Mutations in an antibody Fv directed at the scorpion toxin Cn12

The surface that this antibody Fv covered on alpha-toxin Cn12, from Centruroides noxius, centred on a short helix bearing a histidine, a glutamate and two lysines. On one side lay loops with an exposed phenylalanine, and on the other a loop offering backbone groups and an aspartate. All structures described here were modelled, and the effects on binding were estimated from them without experimental testing.

Target sequence: RDGYPLASNGCKFGCSGLGENNPTCNHVCEKKAGSDYGYCYAWTCYCEHVAEGTVLWGDSGTGPCRS

Starting Fv sequences: VH: EVQLVESGGGLVQPGGSLRLSCAASGFTFSDYNMNWVRQAPGKGLEWVGEIKSKRYGYTTHYAESVKGRFTISRDDSKNSLYLQMNSLKTEDTAVYYCARTQKELDSRGYYYYYFDPWGQGTTVTVSS VL: DIVMTQTPLSLSVTPGQPASISCKSSQSLTYGDLPADLNWVLQKPGQSPQRLIYEGSNRFSGVPDRFSGSGSGTDFTLKISRVEAEDVGVYYCMQDRYLPTFGQGTKLEIK

Predicted structure:
């Protein structure tokens, strides 16, 4: 499945630069979601082909973002 | 047992071409990203490039020093990785290793990546 | 490409004494709460490289606890608290924040 991975504070990973093949978001997706592909959408990293068991924004049991 | 064996090294003149092969066994080859890493005589390690697994569309990436001259490919039906080297230069003289990218999860839920296993290497010499 | 600079390039150590190797990157290897994208590998004479440290400070399984890594941002250090004969070889730092690059290597020898 696809979605926004969450940092330890429950917040999405921020990014800049628009469009596909965002190197920062690719790396976020590799490290947090076990996938090789991500892009920056609405200033946050979105990952595709997320590894099974990865917690994504909107999953039940996730707390609110604490900045 | 997980194993990588390189072949195809040899002596070639500057401007020439050579194709290296890496035979994989003991694992599901199509599931893993694969790499070439080289080491010039008496020098350090230099990453040459990667090819992503089938899941990631076989996308390739290259070090700037070889971009446009080297092409990485794979044939998952033969469990084989290839390096096509064109327009060879004397500075391309090195032992060439193939390496599998391994992935594991740390205790905090972050993935980390490392090369395991490495092959034994095959020697390419570019000289007149 | 990210340039990785190791110091020293060569180190001669009496057995039982500490050793320290510095690695500096041309760009930060940390981003947000992600672990550092800095690895250490050892190449013993006549062998392929072997893994030592991942994420800047975590030892791989089987690596003795006399090896420790530290640092953040652009500055990282590998320390060996008491050097043993089996530690001889060339130590490389390697970053994987972007396309992988290695430091020049530090050759460790026993006096």
């Amino acid at each position: 499945r696809d979605g926004y991975p969450l940092a330890s504070n429950g917040c999405k990973f921020g990014c800049s630069g628009l469009g596909e093949n965002n190197p920062t978001c690719n790396h976020v997706c590799e490290k947090k979601a076990g996938s090789d592909y991500g892009y920056c959408y609405a200033w946050t990293c979105y990952c595709e082909h997320v590894a099974e068991g990865t917690v994504l924004w909107g999953d039940s049991g996730t707390g609110p973002c604490r900045s | 047992e997980v194993q990588l064996v390189e072949s195809g090294g040899g002596l070639v003149q500057p401007g020439g071409s050579l194709r290296l092969s890496c035979a994989a066994s003991g694992f599901t080859f199509s599931d893993y990203n694969m790499n070439w890493v080289r080491q010039a005589p008496g020098k350090g390690l230099e990453w040459v490039g990667e090819i992503k697994s089938k899941r990631y569309g076989y996308t390739t990436h290259y070090a700037e020093s070889v971009k446009g001259r080297f092409t990485i490919s794979r044939d998952d039906s033969k469990n084989s990785l290839y390096l096509q080297m064109n327009s060879l230069k004397t500075e391309d003289t090195a032992v060439y290793y193939c390496a599998r990218t391994q992935k594991e999860l740390d205790s905090r839920g972050y993935y980390y990546y490392y090369f395991d296993p490495w092959g034994q290497g095959t020697t390419v010499t570019v000289s007149s | 490409d990210i340039v990785m600079t190791q110091t020293p390039l060569s180190l001669s150590v009496t057995p039982g004494q500490p050793a320290s190797i510095s690695c500096k990157s041309s760009q930060s290897l940390t981003y947000g709460d992600l672990p550092a994208d800095l690895n250490w590998v050892l190449q013993k004479p006549g062998q392929s490289p072997q893994r030592l440290i991942y994420e800047g400070s975590n030892r791989f399984s089987g690596v003795p606890d006399r090896f420790s890594g530290s640092g953040s941002g652009t500055d990282f250090t590998l320390k060996i608290s008491r050097v043993e004969a089996e530690d001889v070889g060339v130590y490389y730092c390697m970053q994987d924040r972007y396309l992988p690059t290695f430091g020049q290597g530090t050759k460790l020898e026993i006096k």

Antibody residues carry the prefix H: or L: for the heavy or light chain, and unprefixed residues belong to the toxin. Numbering is sequential along each chain and follows no antibody scheme.

In the starting model, H:Y111 of CDR-H3 paired its backbone with that of K31, flanked by H:Y110 against K32 and H:Y113 against E30. CDR-H2 reached E30, G34 to D36, and H49. CDR-L1 spanned S8, F13 and the helix, while L:D37 and L:E55 formed salt bridges with K31. Each design was built on and compared with the current lead, initially this Fv.

Predicted affinity fell with H:Y56R + H:Y111E. H:Y56 had hydrogen-bonded to the G34 backbone, and H:Y111 had lain across K31, A33, G34 and A51. The mutant could not be placed reliably, so its contacts were unknown, although exchanging a broad ring for a carboxylate was a plausible cost.

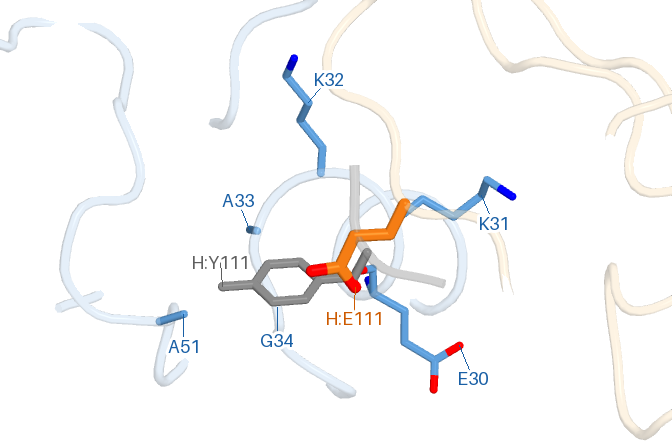
H:Y111E is shown beside E30 to G34 and A51, with the old side chain gray, the new one orange and toxin residues blue. Throughout, dashed lines are the polar contacts of just the one model drawn; a bond that most other predictions lack is treated as absent in the text.

H:K52R + H:Y110W gave a poorer predicted binder. The arginine kept the lysine's salt bridge to E30 but traded the one to D36 for a backbone hydrogen bond. The tryptophan reached F13 and K31 as well as K32. Elsewhere, H:Y111 lost a hydrogen bond to K31, suggesting that the larger residues disturbed their neighbours, though neither could be singled out.

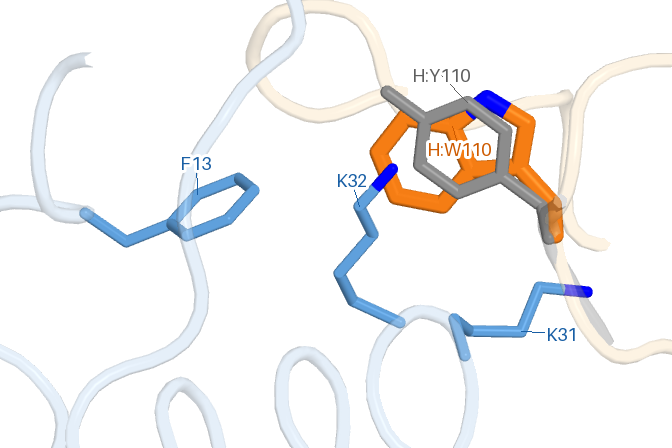
H:Y110W is shown with F13, K31 and K32.

With H:Y110E + H:Y111T, predicted affinity decreased sharply. The two tyrosines had covered the end of the helix, and their replacements yielded no dependable model of the complex. Aromatic rings can rest against the hydrocarbon stems of lysines, a role that glutamate and threonine probably filled poorly.

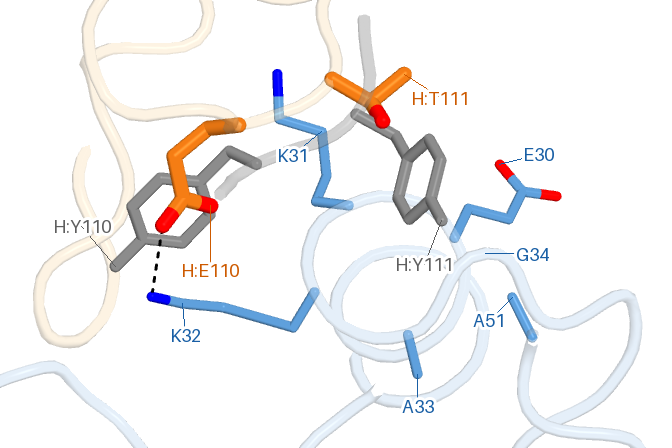
H:Y110E + H:Y111T is shown near E30 to G34 and A51.

L:G32Y left predicted affinity essentially unchanged. Where glycine had made no lasting contact, tyrosine lay against F13 and G14 and hydrogen-bonded to the G14 backbone. Losses elsewhere, including the bond from H:K103 to G34, may have offset this, and the starting Fv remained the current lead.

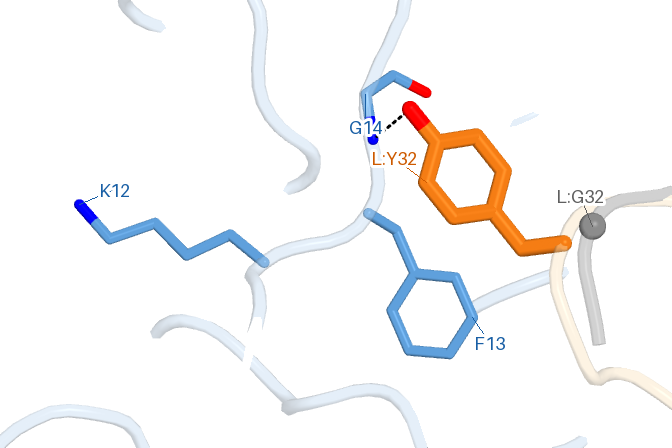
L:G32Y is shown with K12, F13 and G14.

Predicted affinity rose slightly with H:Y56R + L:G32Y, which became the current lead. L:Y32 again met F13 and G14, while H:R56 gave up the tyrosine's bond to G34 and formed a salt bridge with D36. Since L:G32Y alone had been neutral, the arginine seemed to help in this setting, perhaps by complementing the acidic side of the site.

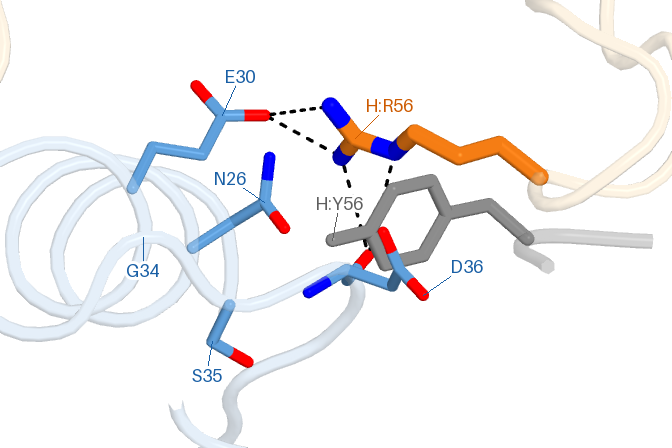
H:Y56R is shown with N26, E30 and G34 to D36.

H:R108E made no appreciable difference to the score and was not kept. Neither side chain engaged the toxin consistently, which probably explained why a charge reversal in CDR-H3 was tolerated.

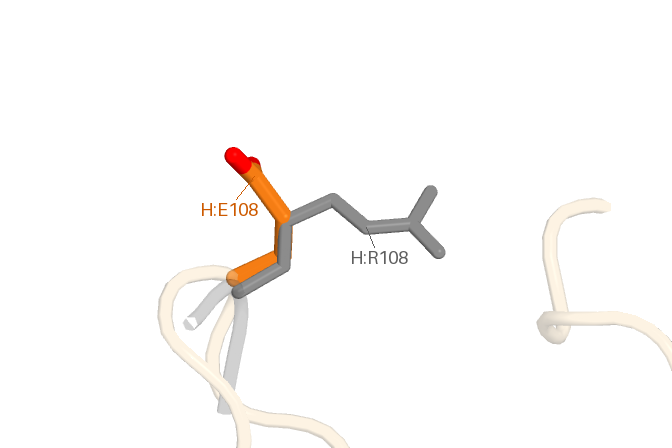
H:R108E is shown with no toxin residue close enough to be drawn.

H:R55K + H:K103R produced a better predicted binder, and both mutations were carried forward. H:R55 had only grazed D36 and H49, and its replacement made no stable contact. H:R103 turned a marginal approach to G34 into a backbone hydrogen bond, and H:R56 also bonded to that backbone. Better engagement of this loop may have helped, but the two mutations were not separated.

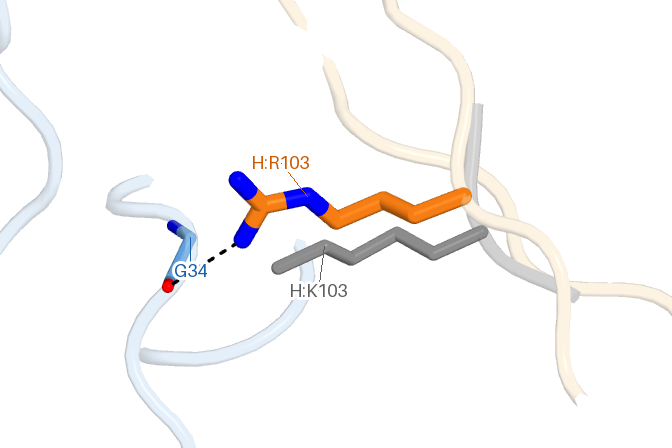
H:K103R is shown next to G34.

L:L34M was slightly superior by the score and joined the current lead. Methionine touched F13, V28 and K31, just as leucine had. Around it, H:Y110 gained contact with F13 and K31 and the H:R108 backbone bonded to K32, although L:E55 lost its salt bridge. The flexible, unbranched side chain may have fitted this largely nonpolar patch a little more easily.

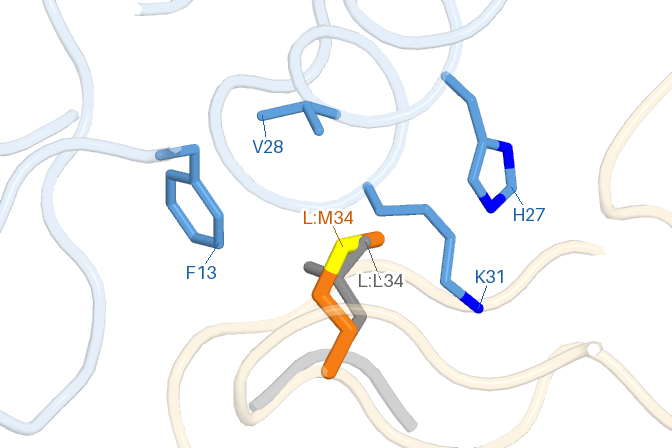
L:L34M is shown among F13, H27, V28 and K31.

Predicted affinity held steady with L:D33L, which was not adopted. The aspartate had touched A7 and hydrogen-bonded to the backbone and side chain of S8. Leucine gave up those bonds and lay against A7 and N9, so added packing may have compensated for the lost polar contacts.

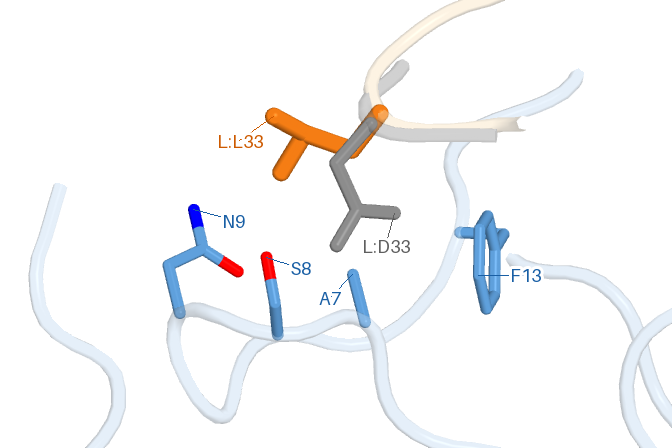
L:D33L is shown with A7, S8, N9 and F13.

At the same position, L:D33V lowered predicted affinity. Valine also lacked the bonds to S8 but only brushed A7, and neighbouring L:Y32 lost its hold on G14. The short, branched side chain apparently supplied neither the hydrogen bonding of aspartate nor the reach of leucine.

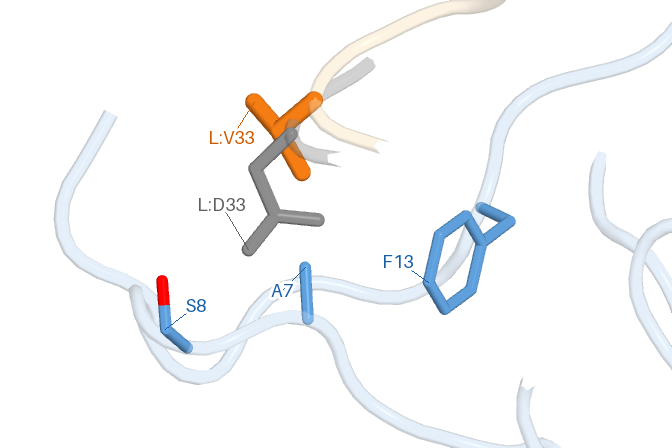
L:D33V is shown with A7, S8 and F13.

H:R56Y + L:Y32S scored about level with the current lead and was set aside. The restored tyrosine kept the G34 bond and the contact with D36, without a salt bridge. Serine still touched F13 but no longer G14. The salt bridge from L:E55 to K31 returned, possibly balancing these losses.

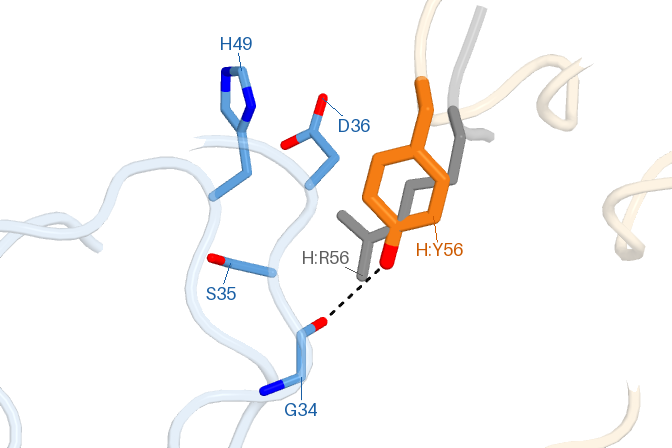
H:R56Y is shown with G34 to D36 and H49.

L:Y32G + L:D37I was a far poorer predicted binder. Glycine abandoned the contacts with F13 and G14. Isoleucine stayed against H27 and K31 but could not reproduce the aspartate's hydrogen bond to the former or its salt bridge to the latter. A nonpolar group beside the lysine's charge was a likely penalty, though its share of the loss was not isolated.

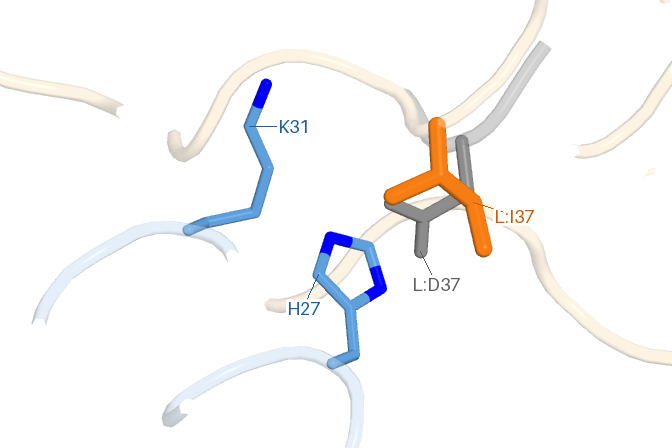
L:D37I is shown with H27 and K31, the old binder laid onto the new pose.

With H:R56N + H:Y110F, predicted affinity scarcely moved, and the current lead stood. Asparagine remained against D36 without the arginine's salt bridge or G34 bond. Phenylalanine lost F13 but still covered K31 and K32, suggesting that the ring at H:110 mattered more than its hydroxyl.

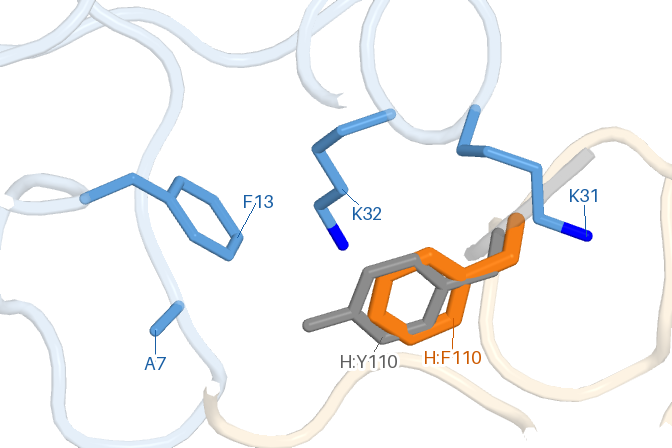
H:Y110F is shown with A7, F13, K31 and K32.

H:R103I + L:D96Y was inferior by the score. Isoleucine lost the bond to G34, while the tyrosine only skimmed H27 and K31, much as the aspartate had skimmed H27. H:R56 shifted its salt bridge from D36 to E30, and H:Y111 lost a hydrogen bond to K31. Added bulk near the helix may have unsettled the interface, but either mutation could have contributed.

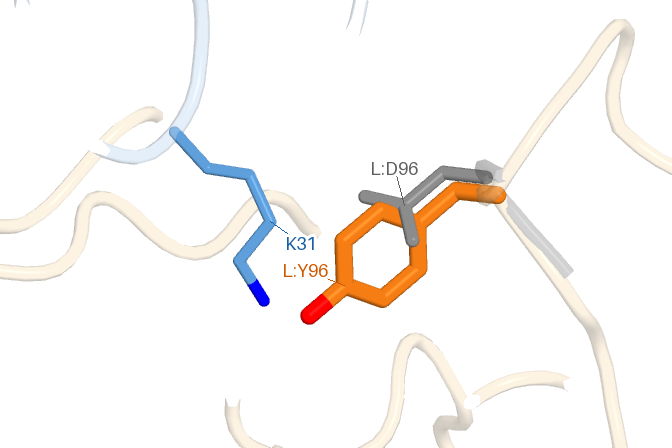
L:D96Y is shown near K31.

H:R103P had little effect on predicted affinity and was not retained. Proline made no persistent contact, so the arginine's bond to G34 disappeared, as did the salt bridge from H:R56 to D36. The bond from H:R103 thus appeared dispensable, and its loss alone was an unlikely explanation for the preceding result.

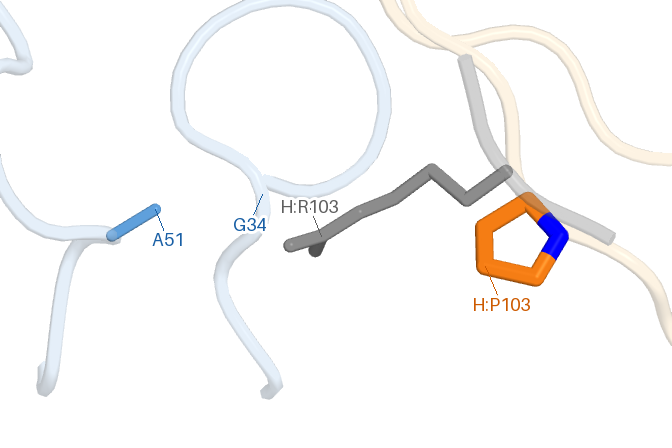
H:R103P is shown with G34 and A51.

Predicted affinity increased slightly with L:Y31S, making this design the current lead. The tyrosine had bonded to the G14 backbone and rested on T24 and V28, whereas serine made no sustained contact. Adjacent L:Y32 now covered T24 and V28, and H:R56 gained a bond to the H49 backbone. Removing one ring may have let its neighbour settle against the helix.

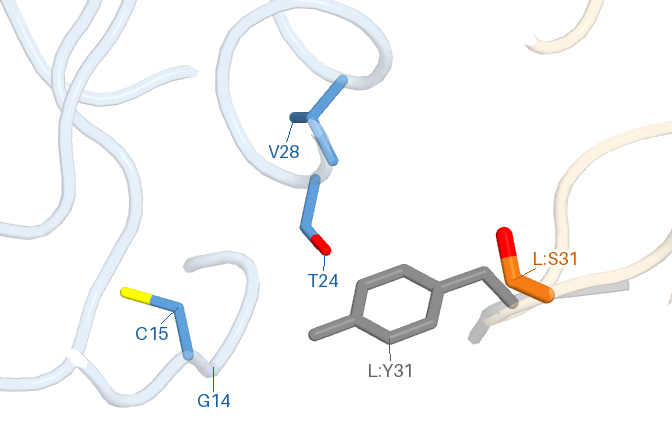
L:Y31S is shown with G14, C15, T24 and V28.

H:R103F + H:Y111F was neither a better nor a poorer predicted binder and was not taken up. H:F103 lost the G34 bond and found no other partner. H:F111 dropped a hydrogen bond to K31 but preserved the backbone pairing and lay across K31, A33, G34 and A51, consistent with the ring being the important feature.

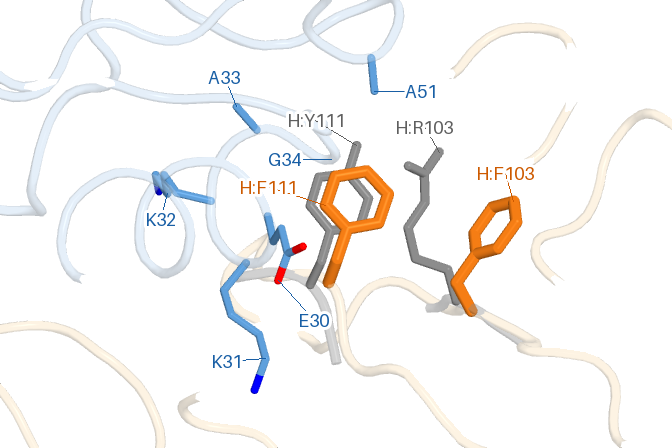
H:R103F + H:Y111F is shown with E30 to G34 and A51.

Predicted affinity fell steeply with L:Y32G + L:D96E. Glycine relinquished the tyrosine's contacts with F13, G14, T24 and V28, and L:D33 lost its bonds to S8. The glutamate, replacing an aspartate that had hardly reached H27, formed a salt bridge with K31. With serine already at L:31, CDR-L1 had no ring left on this patch, a plausible cause, although harm from the glutamate could not be excluded.

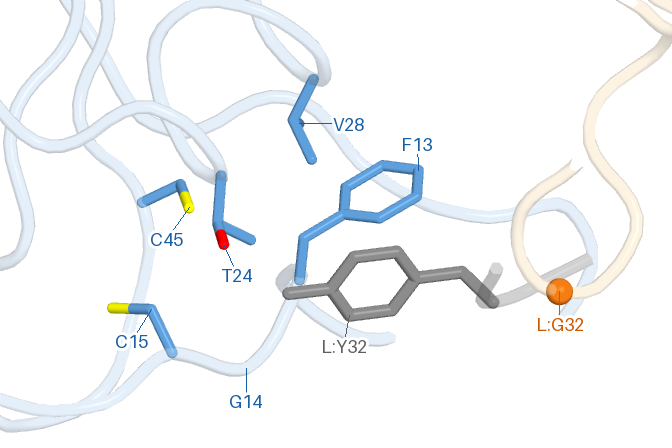
L:Y32G is shown with F13 to C15, T24, V28 and C45.

The best design overall was the one obtained with L:Y31S, carrying H:R55K + H:Y56R + H:K103R + L:Y31S + L:G32Y + L:L34M. It was a far better predicted binder than the starting Fv, and its interface was modelled with moderate confidence.

Final Fv sequences: VH: EVQLVESGGGLVQPGGSLRLSCAASGFTFSDYNMNWVRQAPGKGLEWVGEIKSKKRGYTTHYAESVKGRFTISRDDSKNSLYLQMNSLKTEDTAVYYCARTQRELDSRGYYYYYFDPWGQGTTVTVSS VL: DIVMTQTPLSLSVTPGQPASISCKSSQSLTSYDMPADLNWVLQKPGQSPQRLIYEGSNRFSGVPDRFSGSGSGTDFTLKISRVEAEDVGVYYCMQDRYLPTFGQGTKLEIK

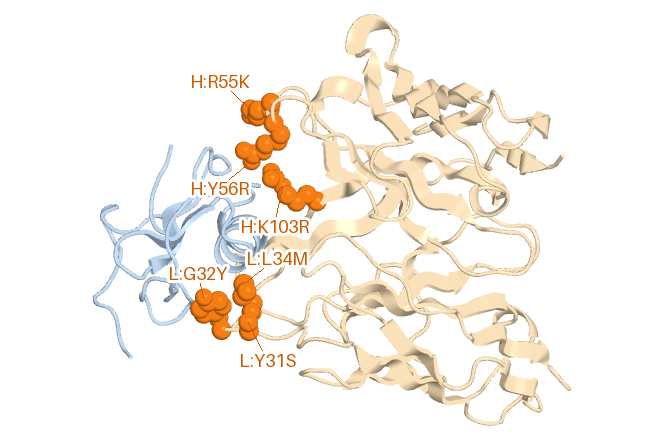
The whole final complex is shown with the toxin pale blue, the Fv pale orange and the side chains that differ from the start as orange spheres.

Taken together, the predictions favoured a binder that surrounded K31 and its neighbours on the helix. This meant aromatic rings at H:110 and H:111, where tyrosine or phenylalanine served, methionine slightly ahead of leucine at L:34, and aspartate at L:37 facing H27 and K31. H:Y113 and L:E55 also met the helix but were never varied. Toward F13, G14, T24 and V28, the preferred arrangement was tyrosine at L:32 beside a small residue at L:31, with aspartate or leucine at L:33. On the G34 and D36 side, the best design had arginines at H:56 and H:103 and lysine at H:55, though both arginines could be replaced at little predicted cost.

The predictions disfavoured valine at L:33 and, on the weaker evidence of paired mutations, acidic or small polar residues in place of the rings at H:110 and H:111, a return to glycine at L:32, a nonpolar residue at L:37, larger residues at L:96, and H:K52R together with H:Y110W. An added contact did not by itself ensure a gain in predicted affinity, and the favoured designs all kept aromatic cover at both ends of the helix and an acidic partner for K31.